A valine on one strand of the toxin CcdB from Phenylobacterium lay at the heart of this binding site, within a largely hydrophobic surface of strands edged by loops. The binder was a nanobody (VHH), which met that surface with its variable loops, CDR1, CDR2 and CDR3. Nothing was measured in a laboratory: the structures and all effects on binding were predictions from a model.

Target sequence: MKHGVYRLPSGVLVVDVQSDLLNPTSTRVVVPLIAAPDLPGSQPGRLTPVFEVEGQRVMLLPLQMAAIPLRELGHQPLRMLTEDEAYAVSGALGVLFEGV

Starting nanobody: QVQLQESGGGLVQPGSSLRLSCAASGFIFQFHNMHWVRQAPGKGPEWVSIIFIVGGSTNYATSVKGRFSISRDNPSKTLYLQMNSLRPEDSAVYYCARSVPDSSDGGEDLDRLDYRGQGTQVTVSS

This is the structural model for those sequences.
């Protein structure tokens, strides 16, 4: 589900960024979230917004986007993005694909 | 399911170089920090190096810093360790391993590693 935050079986957090209007889908396009303050050499910015998930600061990495099998997401997200978070994710994808 | 397969070990003389490879499958390789760990006969495992999911970010154990270089190729799902200026004390079975990318301690905590391969033997002797 678009803007769902999921924990993969590996323990990795992802955001589903694929439209739910697309048909058919055996995969979902997702972007990983990583621990924000502790990753050497990276900085938050418009491409890499920071959220809180389960009390942890995490950073979106759009450059690591991948299509993954639908079954990896399971049935339920941990939560949905808030409207402000979804706006930030859309802005980050705008930077990735359009430069703005 | 998760598979890590190391290769490239062998018997070499001191001062030689070796390049180890690790082929990964059964998981989304680009989503994981990857590590090298080694274990000499009769000793506990020793963390060697980490490469983060953000390419170019790496860290090394003090004993190998400046001699070893970790790298990854996400399209081929392959992790590498270039080992230069090898010494007899580098002799060990070398394992590749993965962790969840929310780890921030520089990779030294072996308890954060959830899978490792079967290993490849490196022996440095004259």
């Amino acid at each position: 589900m678009k803007h769902g935050v999921y924990r993969l079986p590996s323990g990795v957090l992802v955001v589903d960024v694929q439209s739910d209007l697309l048909n058919p889908t055996s995969t979902r396009v997702v972007v990983p979230l990583i621990a924000a303050p502790d990753l050497p050499g990276s900085q938050p910015g418009r491409l890499t917004p920071v959220f809180e998930v389960e009390g942890q600061r995490v950073m979106l990495l759009p450059l690591q986007m991948a299509a993954i099998p639908l079954r990896e997401l399971g049935h339920q997200p941990l939560r949905m993005l808030t409207e402000d978070e979804a706006y930030a994710v859309s802005g980050a994808l705008g930077v990735l694909f359009e430069g703005v | 399911q998760v598979q890590l397969q190391e290769s490239g070990g062998g018997l070499v003389q001191p001062g030689s170089s070796l390049r180890l490879s690790c082929a990964a499958s059964g998981f989304i390789f680009q989503f994981h920090n990857m590590h090298w760990v080694r274990q000499a006969p009769g000793k506990g495992p020793e963390w060697v190096s980490i490469i983060f999911i953000v390419g170019g970010s790496t860290n090394y154990a003090t004993s190998v810093k400046g001699r070893f270089s970790i790298s990854r190729d996400n399209p081929s799902k392959t992790l590498y360790l270039q080992m230069n200026s090898l010494r007899p004390e580098d002799s060990a079975v070398y394992y590749c391993a993965r962790s969840v990318p929310d780890s921030s301690d520089g990779g030294e905590d072996l308890d954060r590693l959830d899978y490792r391969g079967q290993g490849t033997q490196v022996t440095v002797s004259s």

Residues were numbered sequentially along each chain, without an antibody scheme. The target's central valine, Val12, was contacted by Phe31 and His32 of CDR1 and by Val100 and Pro101 of CDR3. Nearby, CDR2 rested against target Ile34, Leu39, Pro40 and Leu61. Each variant was made from the best nanobody so far, the incumbent, and compared with it.

## Variant 1: Pro101 to Ser

Pro101 in CDR3, which lay against target Val12 and Ile34, was changed to Ser. The substitution was predicted to weaken binding, and the model could not place the variant reliably. Proline offers a nonpolar ring and restricts the backbone, so serine may have cost both packing and loop shape.

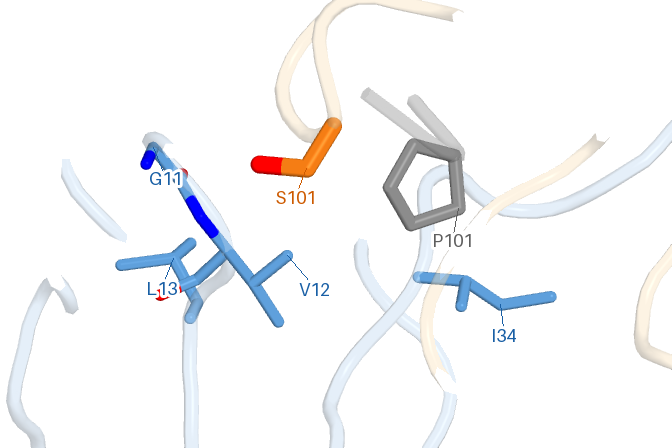
Pro101 to Ser, with the old side chain in gray, the new one in orange, and target Gly11, Val12, Leu13 and Ile34 in blue. Throughout, dashed lines are the polar contacts of just the one model drawn; the description keeps to bonds found in a majority of the models.

## Variant 2: Ile53 to Asp, Ser104 to Asn

Ile53 in CDR2 contacted target Ile34 and Leu61, while Ser104 in CDR3 only grazed target Asp38. With Asp and Asn in their places, predicted affinity was lower and the pose uncertain. Putting a charge against aliphatic side chains was a plausible cause, although the two substitutions were not separated.

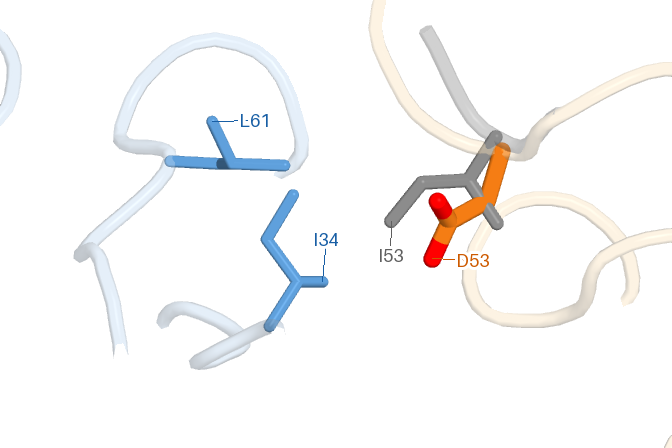
Ile53 to Asp, overlaid on the incumbent's pose beside target Ile34 and Leu61.

## Variant 3: Phe52 to Trp, Ser104 to Asp

Phe52 of CDR2, resting on target Pro40, became Trp, and the binder's Ser104, at the edge of target Asp38, became Asp. This variant ranked lower and gave no dependable pose. The larger ring may have fitted poorly, or the new carboxylate may have been repelled by Asp38.

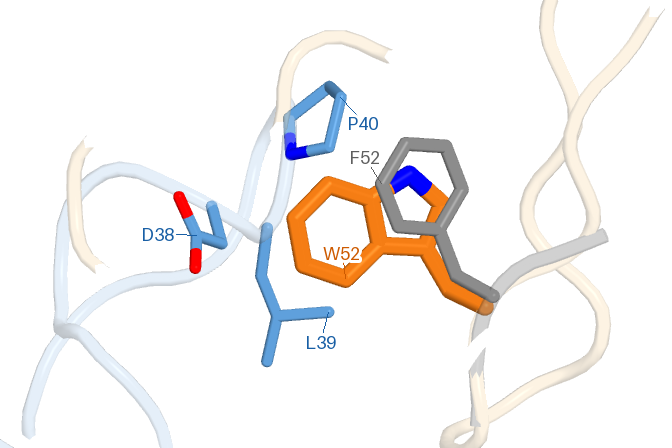
Phe52 to Trp near target Asp38, Leu39 and Pro40.

## Variant 4: Phe52 to Leu

Leu alone replaced the binder's Phe52, removing the ring that lay on target Pro40. Predicted affinity was essentially unchanged, and the starting design remained the incumbent. Leu52 made no persistent contact with the target, which suggested that the ring's contact with proline contributed little in this design.

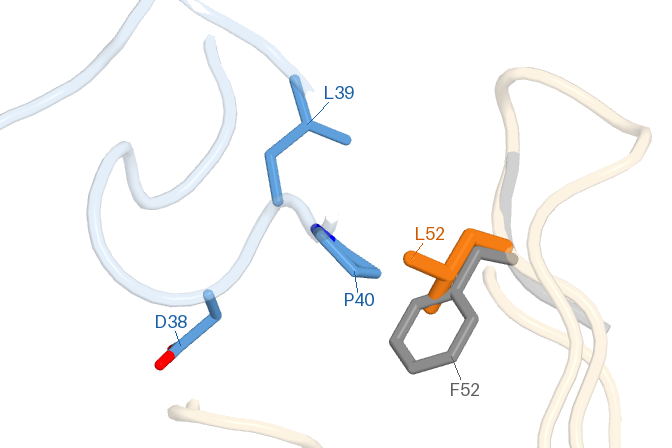
Phe52 to Leu beside target Asp38, Leu39 and Pro40.

## Variant 5: Phe31 to Trp

Phe31 of CDR1 sat in a hydrophobic pocket formed by target Leu8, Val12, Val14, Val30, Pro32, Ala66 and Ile68. Changing it to Trp gave a poorer predicted binder, whose position on the target was unresolved. A pocket that suited a phenyl ring probably could not take the larger indole without disturbing the fit.

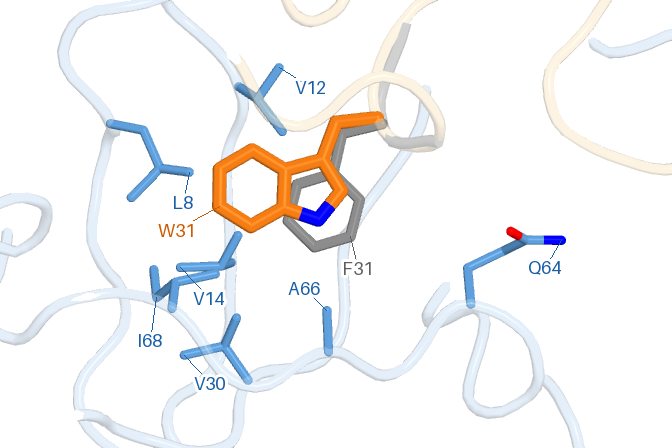
Phe31 to Trp, superimposed on the incumbent's pose among target Leu8, Val12, Val14, Val30 and Ile68.

## Variant 6: His32 to Ile

The neighbouring CDR1 residue, His32, leaned on target Val12 and was replaced by Ile. Predicted affinity fell, and no trustworthy pose emerged. Greater hydrophobicity was apparently not enough beside this valine; histidine's flat shape or its polar nitrogens may have mattered.

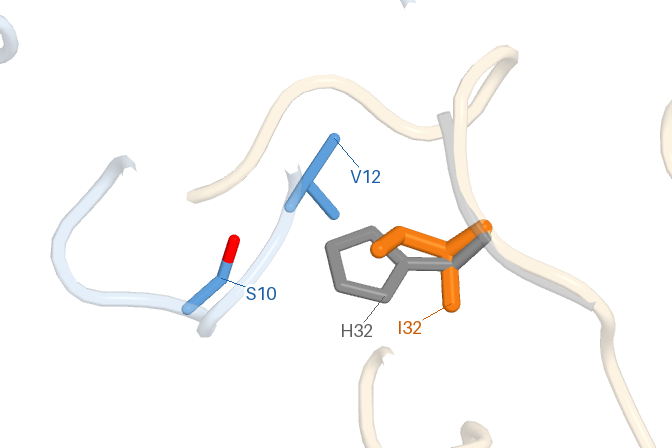
His32 to Ile, laid onto the incumbent's pose with target Ser10 and Val12.

## Variant 7: Ser57 to Pro, Arg98 to Lys

Ser57 in CDR2, hydrogen-bonded to the backbone of target Pro40, became Pro. Arg98 in CDR3, which brushed target Ser10, became Lys. Together they were predicted to weaken binding, and the complex was poorly defined. Proline cannot donate a hydrogen bond and could have distorted CDR2, but an effect of the lysine could not be excluded.

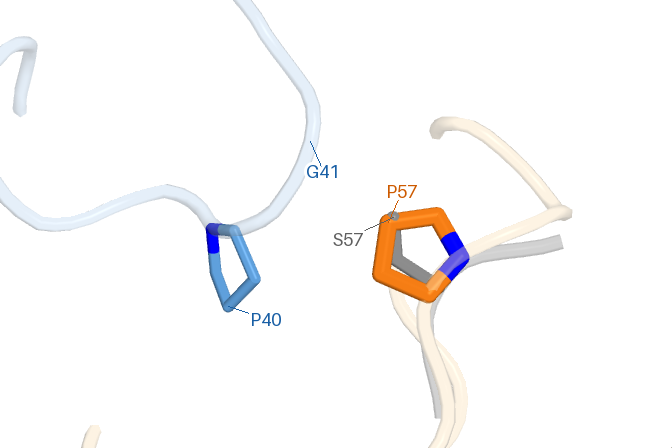
Ser57 to Pro, overlaid on the incumbent's pose near target Pro40 and Gly41.

## Variant 8: Phe31 to Trp, Asp102 to Thr

Trp replaced the binder's pocket-filling Phe31, and Thr replaced Asp102, a CDR3 residue in marginal contact with target Ala35 and Gln56. The pair ranked below the incumbent, without a reliable pose. Trp31 had already been unfavorable alone and could have explained the result, leaving the effect of threonine unknown.

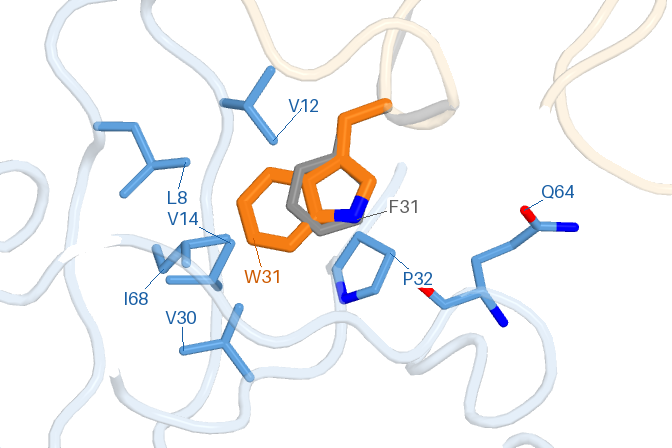
Phe31 to Trp, placed on the incumbent's pose amid target Leu8, Val12, Val14, Pro32 and Ile68.

## Variant 9: Phe31 to Ile, Pro101 to Trp

The binder's Phe31, in the hydrophobic pocket, became Ile, while its Pro101, against target Val12 and Ile34, became Trp. The result was a poorer predicted binder that could not be positioned with confidence. Isoleucine may have underfilled the pocket, and tryptophan may have crowded the space that held the compact proline.

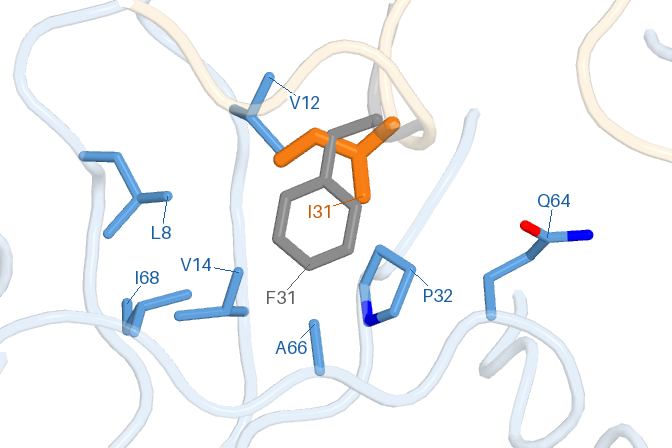
Phe31 to Ile, superimposed on the incumbent's pose with target Leu8, Val12, Val14, Pro32 and Ala66.

## Variant 10: Pro101 to Ser, Asp102 to Tyr

Adjacent CDR3 residues changed together: Pro101, which contacted target Val12 and Ile34, to Ser, and Asp102, which skimmed target Ala35 and Gln56, to Tyr. Predicted affinity was lower, and the pose was too uncertain to interpret. Ser101 had ranked lower by itself, so losing the proline was a likely contributor.

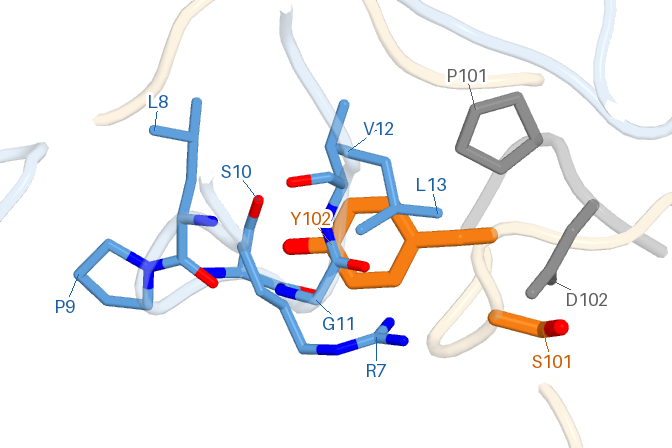
Pro101 to Ser and Asp102 to Tyr, laid onto the incumbent's pose beside target Arg7 through Leu13.

## Variant 11: Asp102 to Tyr

The binder's Asp102, which scarcely reached target Ala35 and Gln56, was changed to Tyr on its own. This substitution was predicted to strengthen binding greatly, and the variant became the incumbent.

Tyr102 nestled against target Val12, Leu13, Ile34, Ala35, Gln56 and Val58, and formed hydrogen bonds to the backbone of target Leu13 and Leu33. Elsewhere, the binder's Ser57 gained packing against target Pro40. Tyrosine probably suited this patch because its ring could cover nonpolar side chains while its hydroxyl reached polar backbone groups. Variant 10 differed only in having Ser101, so the benefit appeared to depend on the neighbouring proline, perhaps because it held the tyrosine in position.

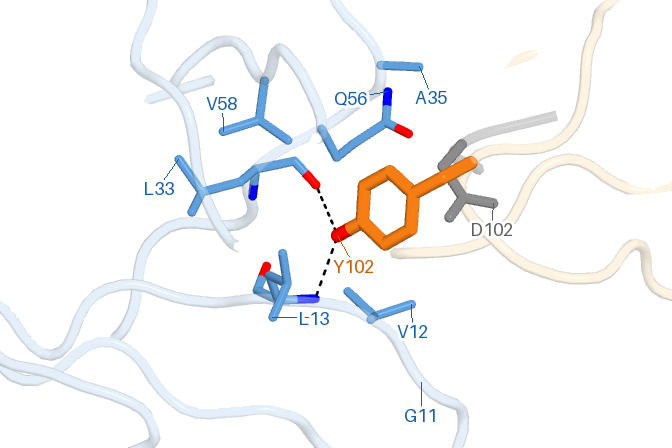
Asp102 to Tyr among target Val12, Leu13, Leu33, Ala35, Gln56 and Val58.

## Variant 12: Phe31 to Trp, Tyr102 to Phe

In the new incumbent, Phe31 in the pocket became Trp, and Tyr102, bonded to the backbone of target Leu13 and Leu33, became Phe. The variant ranked far lower.

The nanobody shifted on the target. Trp31 gained a hydrogen bond to the backbone of target Gln64 but lost contact with target Val30 and Ile68. Phe102, lacking the hydroxyl, made no backbone bonds and lay against target Val12, Pro32, Ile34, Leu61 and Gln64. The binder's Gln30 lost its bond to the target's Gln64 backbone, and its His32 lost both a hydrogen bond to target Ser10 and its contact with target Val12. Either substitution could have driven this rearrangement, in which the new contacts apparently failed to make up for the old.

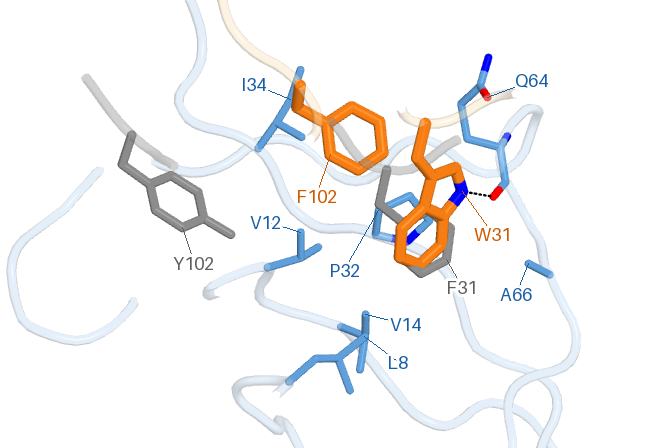
Phe31 to Trp and Tyr102 to Phe with target Leu8, Val12, Val14, Pro32, Ile34, Gln64 and Ala66.

## Variant 13: Tyr102 to Ile

Ile replaced the binder's Tyr102, which had spanned the patch from target Val12 to Val58 and bonded to its backbone. Predicted affinity was much lower. Ile102 retained contact only with target Leu13 and Ile34 and made no hydrogen bonds. Hydrophobicity alone thus seemed insufficient without tyrosine's reach and polar tip.

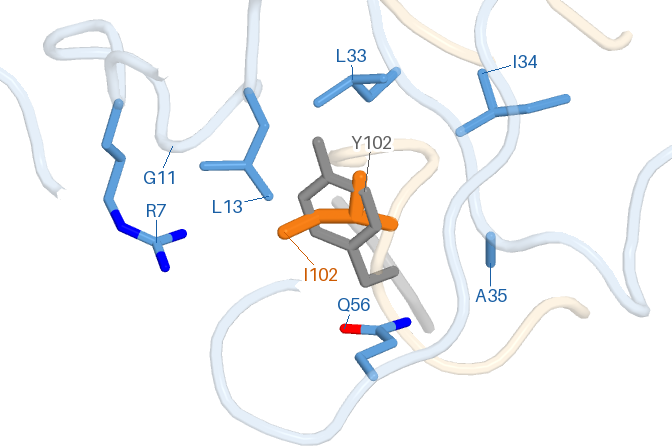
Tyr102 to Ile near target Leu13, Leu33, Ile34, Ala35 and Gln56.

## Variant 14: Phe31 to Gln

The binder's Phe31, surrounded by target Leu8, Val14, Val30 and their nonpolar neighbours, became Gln. This was a far poorer predicted binder, with no settled pose. An amide would find few hydrogen-bond partners among those side chains, so burying it was probably costly. Even with Tyr102 present, the design appeared to need this pocket well filled.

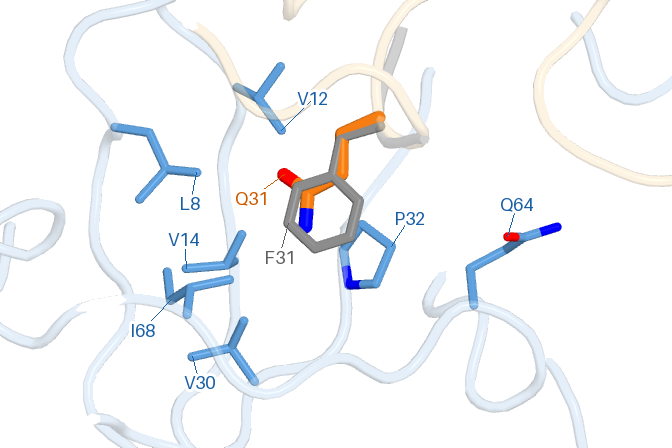
Phe31 to Gln, overlaid on the incumbent's pose among target Leu8, Val12, Val14, Val30 and Ile68.

## Variant 15: Ile28 to Glu, Tyr102 to Gly

Ile28 of CDR1, which touched target Ile68, became Glu, and Tyr102 of CDR3, seated by target Leu13 and Ile34, became Gly. The combination was predicted to weaken binding sharply, and the model found no convincing placement. Glycine removed the ring and hydroxyl and probably loosened the loop, while glutamate brought charge to a nonpolar contact. Their shares of the loss were unknown.

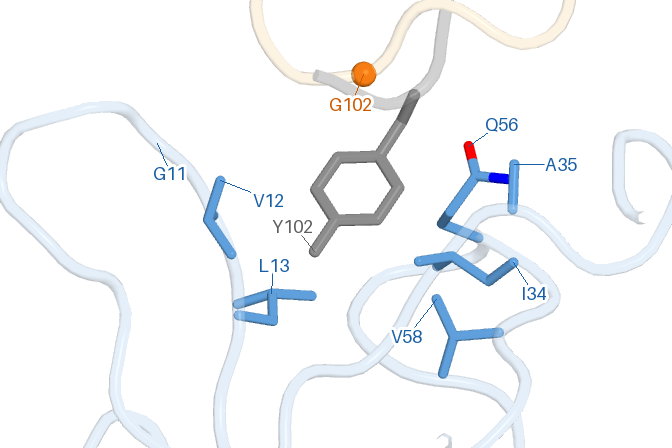
Tyr102 to Gly, placed on the incumbent's pose with target Val12, Leu13, Ile34, Gln56 and Val58.

## Variant 16: Gln30 to Leu, Ile53 to Ser

The binder's Gln30, hydrogen-bonded to the backbone of target Gln64, became Leu. Its Ile53, which lay on target Ile34 and Leu61 and bonded through its own backbone to Gln64, became Ser. The variant ranked far below the incumbent, and its pose was unreliable. Either mismatch could have been responsible: leucine had no polar group for the hydrogen bond, and serine offered little hydrophobic surface.

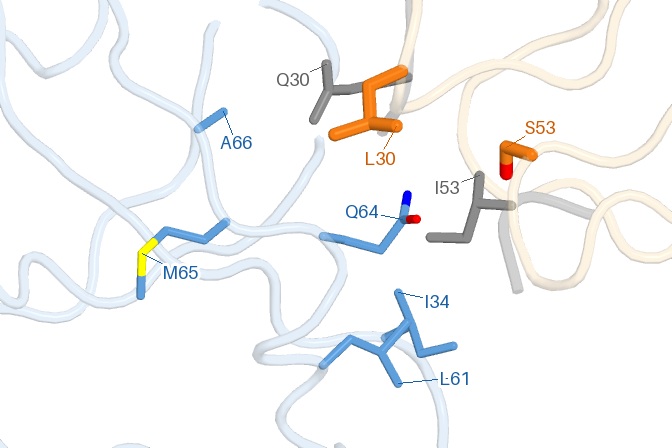
Gln30 to Leu and Ile53 to Ser beside target Ile34, Leu61, Gln64, Met65 and Ala66.

## Variant 17: Ile53 to Tyr, Tyr102 to Trp

Tyr replaced the binder's Ile53, against target Ile34 and Leu61, and Trp replaced its Tyr102, bonded to target Leu13 and Leu33. Predicted affinity dropped steeply, and no clear binding arrangement remained. Both side chains grew, so crowding was possible at either site, and tryptophan probably could not reproduce the bonds of the tyrosine hydroxyl.

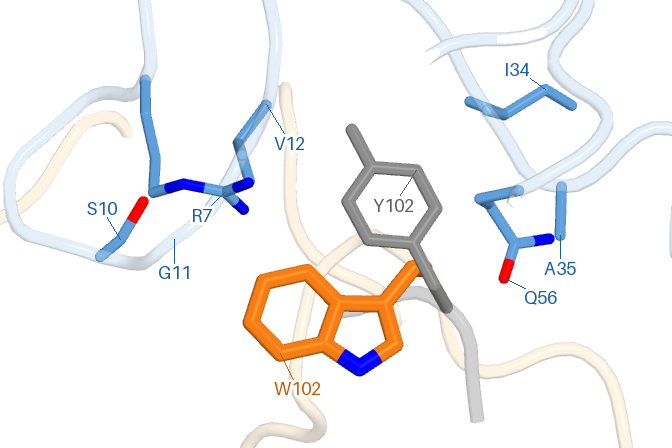
Tyr102 to Trp, superimposed on the incumbent's pose near target Gly11, Val12, Ile34, Ala35 and Gln56.

## Variant 18: Val54 to Asp, Gly56 to Asp

In CDR2, Val54 contacted target Leu39 and Leu61, whereas Gly56 had no lasting target contact. Both became Asp. The variant was a better predicted binder and took over as incumbent, carrying both aspartates forward with Tyr102.

Asp54 kept contact with target Leu39 but not Leu61, and Asp56 found no steady partner. The binder's Phe52 gained packing against target Leu39, and its Ile53 against target Gln64. A small resettling of CDR2 may have helped, but the contacts did not clearly explain the gain or assign it to either aspartate.

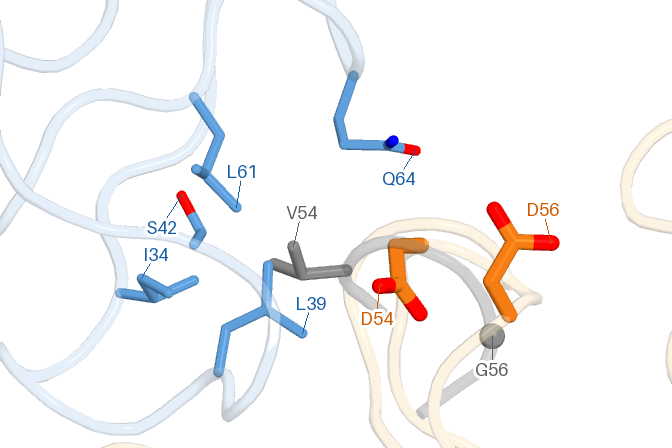
Val54 to Asp and Gly56 to Asp with target Ile34, Leu39, Ser42, Leu61 and Gln64.

## Variant 19: Ser57 to Thr, Glu108 to Arg

Ser57 of CDR2, by now only brushing target Leu39, Pro40 and Gly41, became Thr. Glu108 of CDR3, without a stable target contact, became Arg. Predicted affinity was higher, and both substitutions were kept.

Thr57 merely grazed target Leu39, and Arg108 made no consistent contact, so direct interactions did not account for the result. Altered loop preferences or longer-range electrostatics were possible reasons, but neither substitution was tested alone.

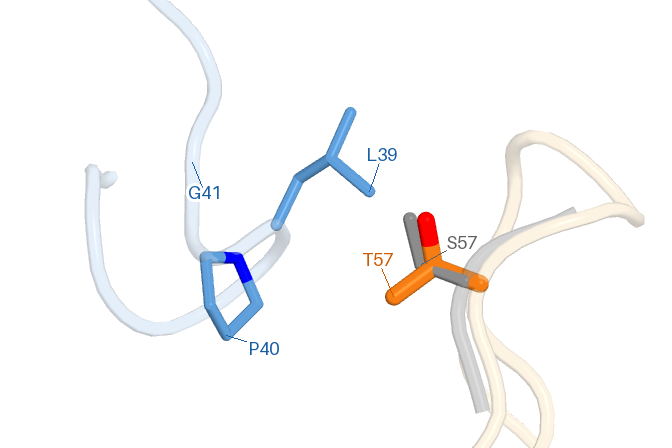
Ser57 to Thr beside target Leu39, Pro40 and Gly41.

## The final design

Variant 19 was the best design overall and ranked far higher than the start. It carried Val54 to Asp, Gly56 to Asp, Ser57 to Thr, Asp102 to Tyr and Glu108 to Arg, and its interface was predicted with confidence.

Final nanobody: QVQLQESGGGLVQPGSSLRLSCAASGFIFQFHNMHWVRQAPGKGPEWVSIIFIDGDTTNYATSVKGRFSISRDNPSKTLYLQMNSLRPEDSAVYYCARSVPYSSDGGRDLDRLDYRGQGTQVTVSS

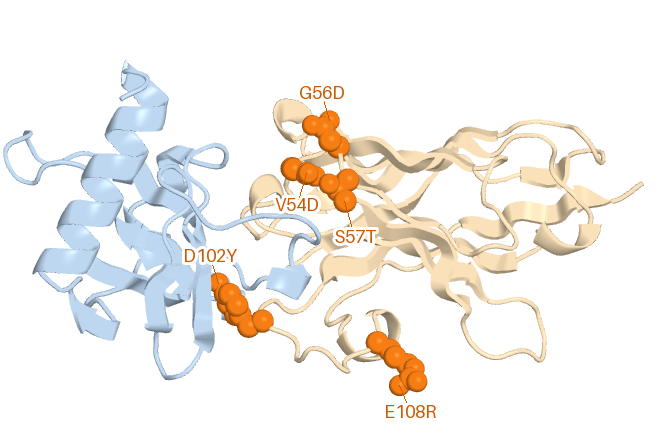
The whole final complex, with the target in pale blue, the binder in pale orange, and side chains that differ from the start as orange spheres.

## What the predictions favored against CcdB

The predictions favored two aromatic anchors around target Val12. At binder position 31, phenylalanine suited the hydrophobic pocket better than the larger tryptophan or the polar glutamine. At position 102, tyrosine combined broad packing with hydrogen bonds to the backbone of target Leu13 and Leu33. Each anchor had a neighbour worth keeping: His32, which contacted target Val12 and bonded to target Ser10, and Pro101, which finally rested on target Gly11 and Val12.

Around this core, the final binder placed Ile28 against target Ile68 and Glu72, Ile53 against target Leu61, and the amides Gln30 and Asn33 in bonds to the backbone of target Gln64 and Asp38, respectively. The case for aliphatic residues at 28 and 53 and a polar one at 30 rested on paired substitutions and was therefore less firm. The edge seemed more permissive: binder position 52 tolerated leucine in the starting design, and aspartates at 54 and 56, like Thr57 with Arg108, were favored as a pair.

The changes most clearly disfavored for predicted affinity were enlarging the binder's Phe31 or making it polar, exchanging His32 or Tyr102 for a branched aliphatic side chain, and giving up the rigid proline at 101.